# Tuning a minibinder against a DUF309 protein

The target was a DUF309 domain-containing protein from Chloroflexota, or possibly one domain of it: MAEQLQFDLIAAHKFFSADNFDKTWEYIEKEDRSHDDNLNMLHASIASLWHWSQREDATPKNLSVGYWQVSRVFSLIGQPEIARMYGLLALKHAETLEPFYKGYAYESLARAEALANNRVVTKHYLEKAHEMVSRTANEEDRRLLSKDLETIR

The starting design was a helical minibinder of 91 residues: MKTIAESMKEAFRNDPDAKEELQKAFDNGADQALASGLLAAFEDAVEDAGKSKSFSDKQDAAKELLKILLKSENVDDFLESEEFDDYLNSL

All structures and changes in binding described here came from computation, not from measurement.

The site lay mostly on the target's helices. It mixed hydrophobic side chains, such as L88, V120 and V121, with polar and charged ones, including R84, K92, E113, H124 and K128.

Three binder helices met this surface. On helix 2, A18 rested against target V120, while E21 hydrogen-bonded to the target backbone at R119 and V120. Along helix 3, Q32 lay against target E81, S36 hydrogen-bonded to target R84 and E113, and A40, E43, D44 and E47 engaged the area around target H124 and K128. On helix 4, F55 covered target L88 and K92.

Each mutant was made from the best design so far, called the baseline, and compared with it.

## E21L

The E21L mutant was predicted to bind far more weakly than the starting design and was discarded. The binder's glutamate had lain against target R119 and V120 and hydrogen-bonded to their backbone. A leucine side chain cannot accept hydrogen bonds, so the mutation probably removed an anchor. The mutant could not be placed reliably on the target, leaving its new contacts unknown.

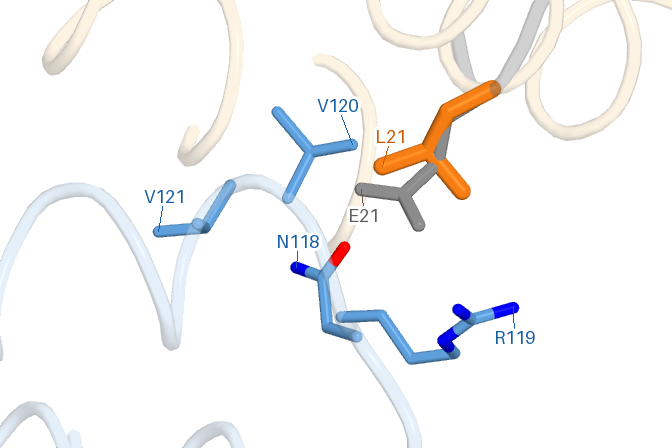
E21L overlaid on the baseline pose near target R119 and V120, with the old side chain in gray, the new one in orange and target residues in blue. Dashes in these pictures mark polar contacts in a single prediction; only those that persist from model to model count as bonds in the text.

## S54V

Predicted affinity fell sharply with S54V, and the baseline stood. Binder S54 sat in a loop and only grazed target E95, yet the valine mutant had no dependable binding pose. So faint a contact does not explain the loss. One possibility is that valine, which branches close to the backbone, disfavored the loop shape leading into helix 4.

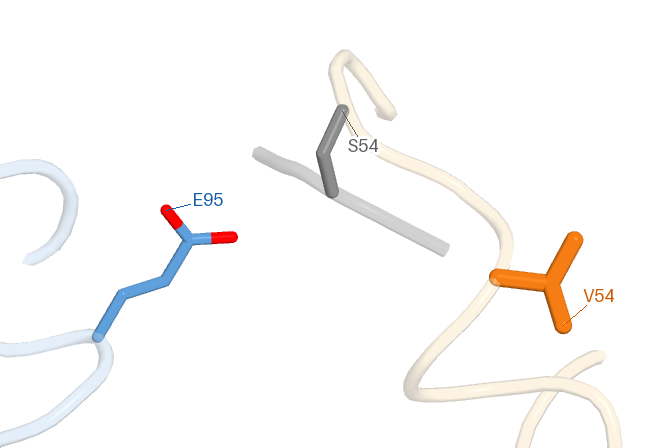
S54V overlaid on the baseline pose, beside target E95.

## S36H

S36H ranked far lower than the baseline and was dropped. The binder's small serine had hydrogen-bonded to both R84 and E113 of the target, whereas with histidine no convincing complex emerged. Histidine can also form hydrogen bonds, but its ring probably could not reproduce the geometry of a short hydroxyl in that space.

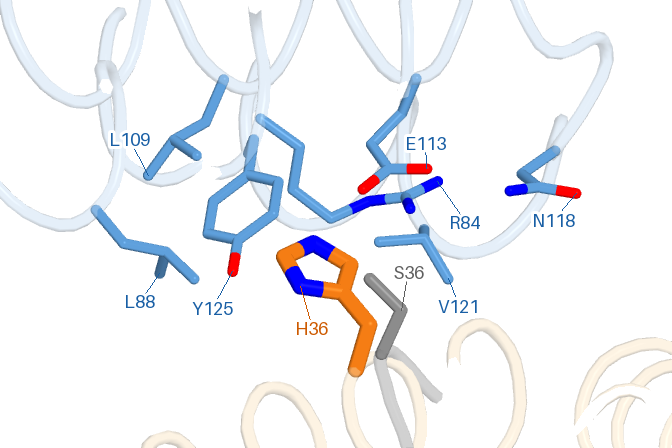
S36H among target residues including R84, E113, V121 and Y125.

## A33N

The A33N mutant was predicted to bind much more tightly and became the baseline. Alanine on binder helix 3 had scarcely reached target N118. Asparagine settled against that residue and added a hydrogen bond to target R84, whose guanidinium group is a natural donor for an amide oxygen. The longer, polar side chain probably used a bonding opportunity that a methyl group could not.

Elsewhere, binder E21 gained contact with target N118, and binder E47 no longer sat near the like charge of target E131. Both shifts may have helped.

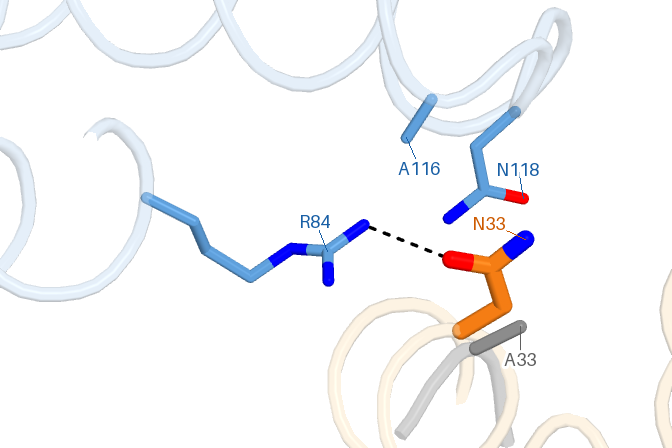
A33N with target R84, A116 and N118.

## E43R

E43R was far inferior by the score, so the glutamate stayed. Binder E43, on helix 3, had hydrogen-bonded to target H124, and the mutant's position on the target was uncertain. Arginine exchanged a hydrogen-bond acceptor for a longer donor and reversed the charge, a likely mismatch for a region that also held target K128.

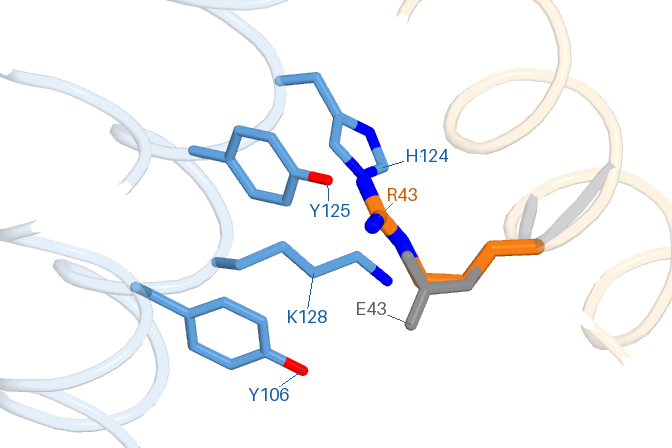
E43R overlaid on the baseline pose near target Y106, H124, Y125 and K128.

## E43H

With E43H, predicted affinity decreased steeply, and the baseline was unchanged. No trustworthy pose showed whether anything replaced the bond to target H124. Histidine is usually neutral, so added positive charge was unlikely to explain both results at binder position 43. More plausibly, the site favored the reach and negative charge of glutamate itself.

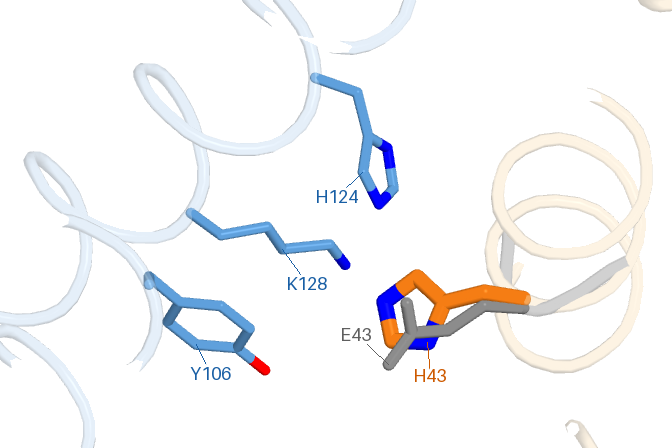
E43H overlaid on the baseline pose near target Y106, H124 and K128.

## E21I+N33T

The double mutant E21I+N33T ranked much lower, and neither mutation was kept. Binder I21 still touched target V120, but contact with N118 and R119 was gone, along with the hydrogen bonds to the target backbone. Binder T33 merely brushed target R84 and N118, where asparagine had bonded and packed.

Binder Q32 also lost a hydrogen bond to target E81, and binder E47 again lay near target E131. New packing of binder A40 on target V121 and binder E43 on target H124 did not compensate. Both mutations removed hydrogen bonds, so either or both could have caused the drop.

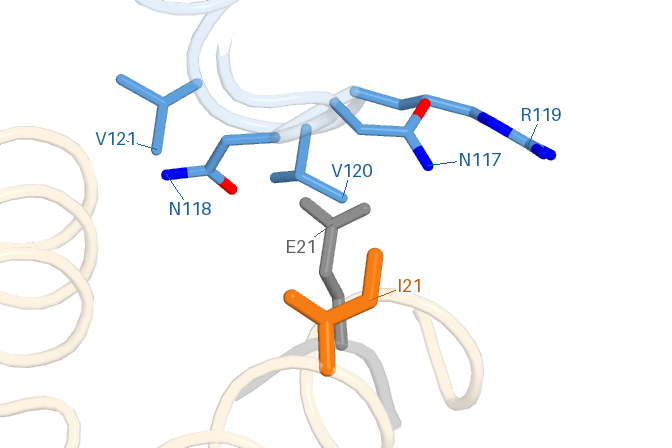
The E21I mutation beside the target stretch from N117 to V121.

## F55L

Predicted affinity increased with F55L, which joined A33N in the baseline. On binder helix 4, phenylalanine had contacted target L88, L91 and K92, and its backbone had hydrogen-bonded to target E95. Leucine kept only the packing against L91 and K92. Binder A40 gained contact with target V121, while the hydrogen bond from binder Q32 to target E81 and the salt bridge from binder D44 to target K128 disappeared.

These contacts do not readily explain the gain. The smaller hydrophobic side chain may have let the binder seat more comfortably.

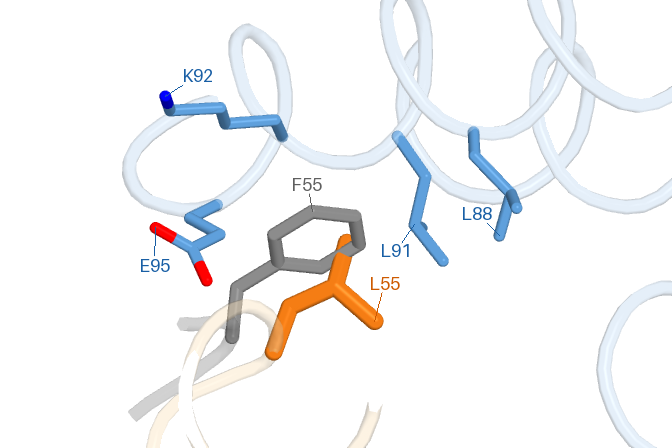
F55L with target L88, L91, K92 and E95.

## E21R

The E21R mutant was expected to bind much more weakly and was set aside. Binder E21 had nestled against target N118, R119 and V120, but the arginine version had no well-defined placement. Like leucine and isoleucine before it, arginine cannot use its side chain to accept hydrogen bonds from backbone NH groups. That shared limitation fit all three results, although isoleucine was never tried alone.

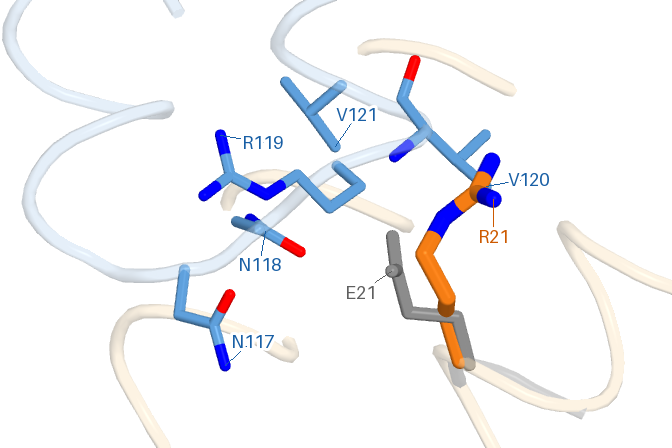
E21R overlaid on the baseline pose, beside target N117 through V121.

## D31N

D31N ranked far below the baseline and was not carried forward. Neither aspartate nor asparagine at this position on binder helix 3 made lasting contact with the target. The only interface change was that binder E21 stopped packing against target N118, which hardly explains so large a drop. The negative charge may have mattered within the binder's own fold.

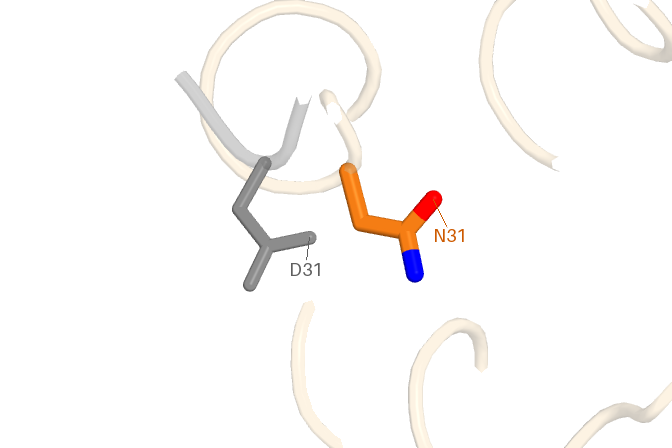
D31N with the old binder overlaid on the new pose and no target residue near enough to draw.

## G37L

G37L left predicted affinity about the same, so glycine remained in the baseline. On binder helix 3, it had only skimmed target N118 and V121, whereas leucine pressed against V120 and V121. Binder S36 gained contact with target V121, and binder D44 and L55 recovered their respective links to target K128 and E95. Binder E21 lost contact with target N118. There was evidently room for a hydrophobic side chain here, but the added contacts brought no clear advantage.

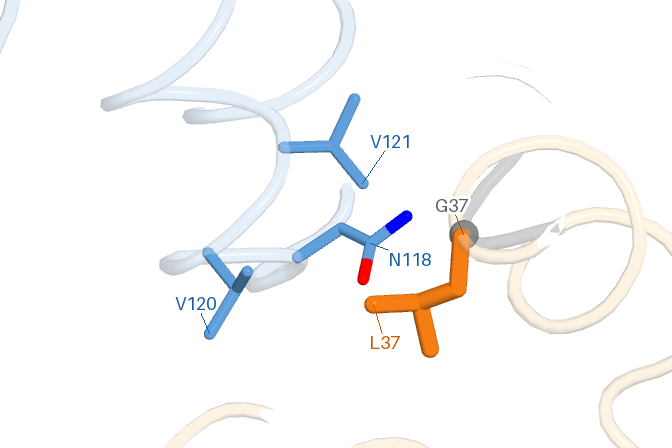
G37L with target N118, V120 and V121.

## S36A

A large decrease in predicted affinity followed S36A, and serine was retained. Binder S36 had lain against target R84 and hydrogen-bonded to both R84 and E113. Without its hydroxyl, the complex could not be modelled with confidence. Since both the smaller alanine and the larger histidine fared badly, this position appeared to need compactness and hydrogen bonding together.

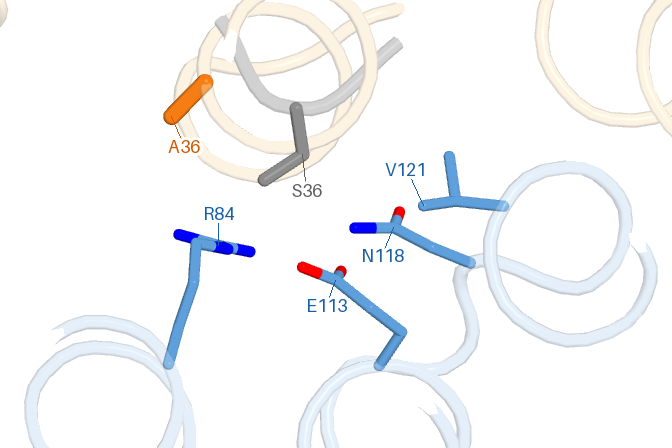
S36A with target R84, E113, N118 and V121.

## G37I+S56D

G37I+S56D was superior by the score, and both mutations entered the baseline. Binder I37 fitted against target N118 and V121, which glycine had hardly reached, and neighboring binder S36 also gained contact with V121. On helix 4, binder S56 had lacked a steady partner, but D56 formed a salt bridge with target K92.

Filling a gap and pairing opposite charges are both plausible benefits, but neither mutation was tried alone. The neutral result for G37L cautioned against assuming that bulk at position 37 was responsible.

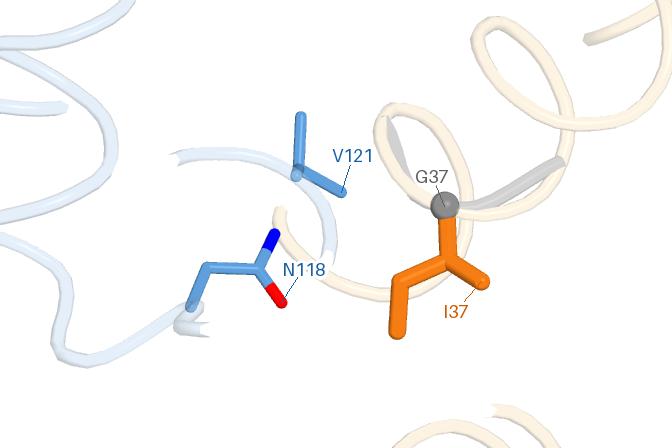
The G37I mutation with target N118 and V121.

## N33D+D44A

The N33D+D44A mutant was predicted to bind more weakly, leaving the baseline in place. Binder D33 formed a salt bridge with target R84 and a hydrogen bond with target N118, but lacked the bond that N33 by then made to the backbone of target A116. Binder D44 had been only lightly in touch with target H124 and K128, and alanine kept just the faint H124 contact.

Binder S36 also lost its packing on target V121, and binder E47 came near the like charge of target E131. The two mutations' effects could not be separated, but a new salt bridge was not enough to improve the pair.

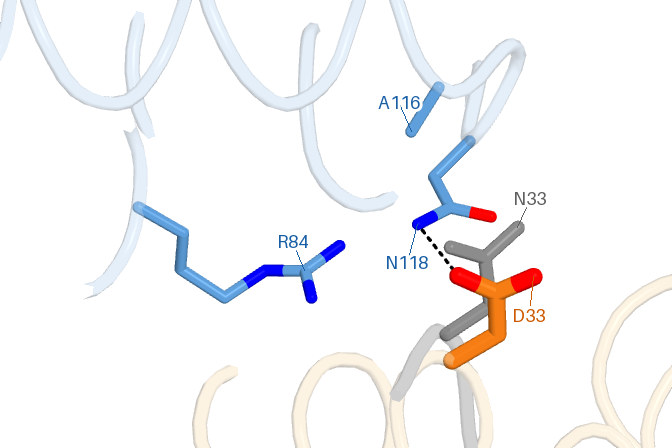
The N33D mutation with target R84, A116 and N118.

## L55V

L55V ranked about level with the baseline, which kept its leucine. Binder V55 preserved the packing on target L91 and K92, added contact with target E95 and hydrogen-bonded to it through the binder backbone. Binder Q59 also reached target L88. The position seemed to accept either aliphatic side chain, with no clear reward for the extra contacts.

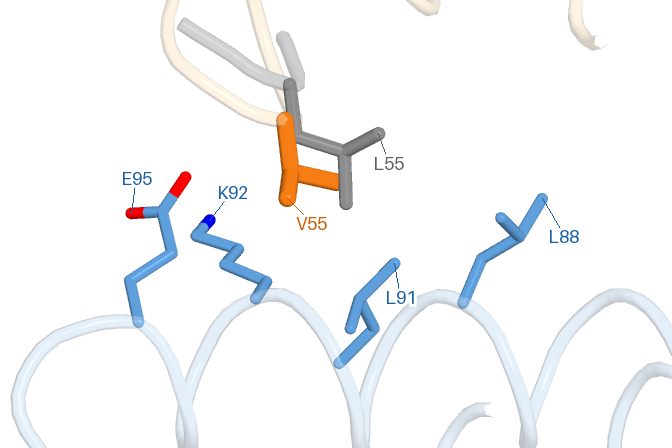
L55V with target L88, L91, K92 and E95.

## A11G

Predicted affinity was essentially unchanged by A11G, and the mutation was not adopted. Position 11 lay on binder helix 1 and had no persistent contact with the target as either residue. Glycine tends to destabilize helices, but no such cost was apparent in the ranking.

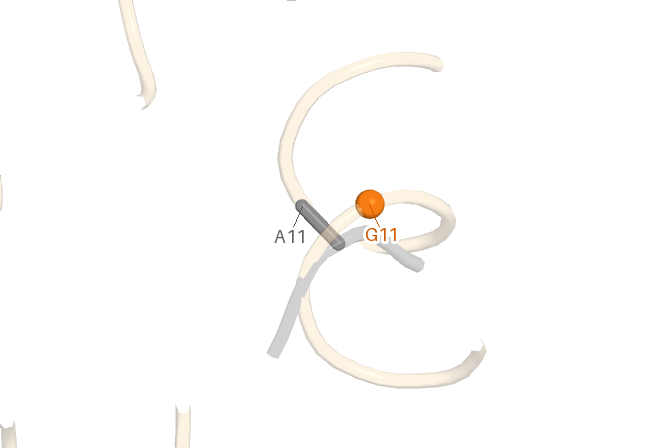
A11G, with no target residue near enough to draw.

## The final design

The best design carried A33N+G37I+F55L+S56D. It ranked far higher than the starting design, and its interface was predicted with confidence.

Final sequence: MKTIAESMKEAFRNDPDAKEELQKAFDNGADQNLASILLAAFEDAVEDAGKSKSLDDKQDAAKELLKILLKSENVDDFLESEEFDDYLNSL

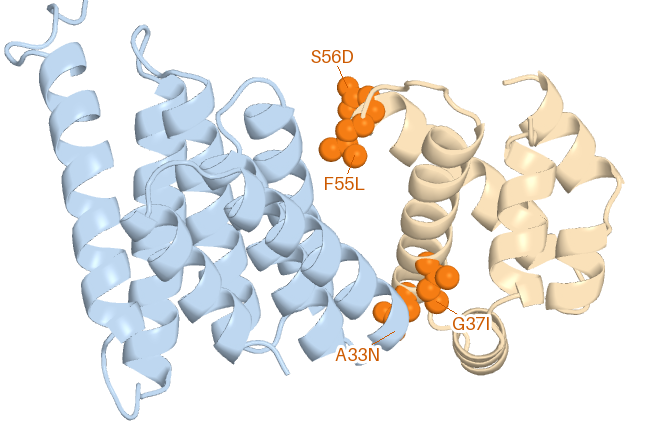
The whole final complex, with the target in pale blue, the binder in pale orange and the side chains that differ from the start as orange spheres.

## What this target wants from a binder

The predictions favored a set of closely matched polar anchors. Binder position 21 suited glutamate, accepting hydrogen bonds from the target backbone at R119 and V120. Position 36 suited a small serine between target R84 and E113, and position 43 a glutamate facing target H124. Asparagine at binder position 33, reaching target R84, A116 and N118, gave the only large gain from a single mutation.

Around those anchors, the predictions favored aliphatic packing. Leucine at binder position 55, against target L91 and K92, outranked phenylalanine, and valine did about as well as leucine. Isoleucine at 37 against target V121 and aspartate at 56 opposite target K92 were favored as a pair.

The predictions argued against hydrophobic or positive replacements for binder E21, histidine or alanine at 36, and arginine or histidine at 43. They also disfavored S54V and D31N, even though the original residues made little or no contact with the target. Extra contacts alone did not reliably raise predicted affinity, so the approach they best supported was to preserve the polar anchors and adjust the fit around them.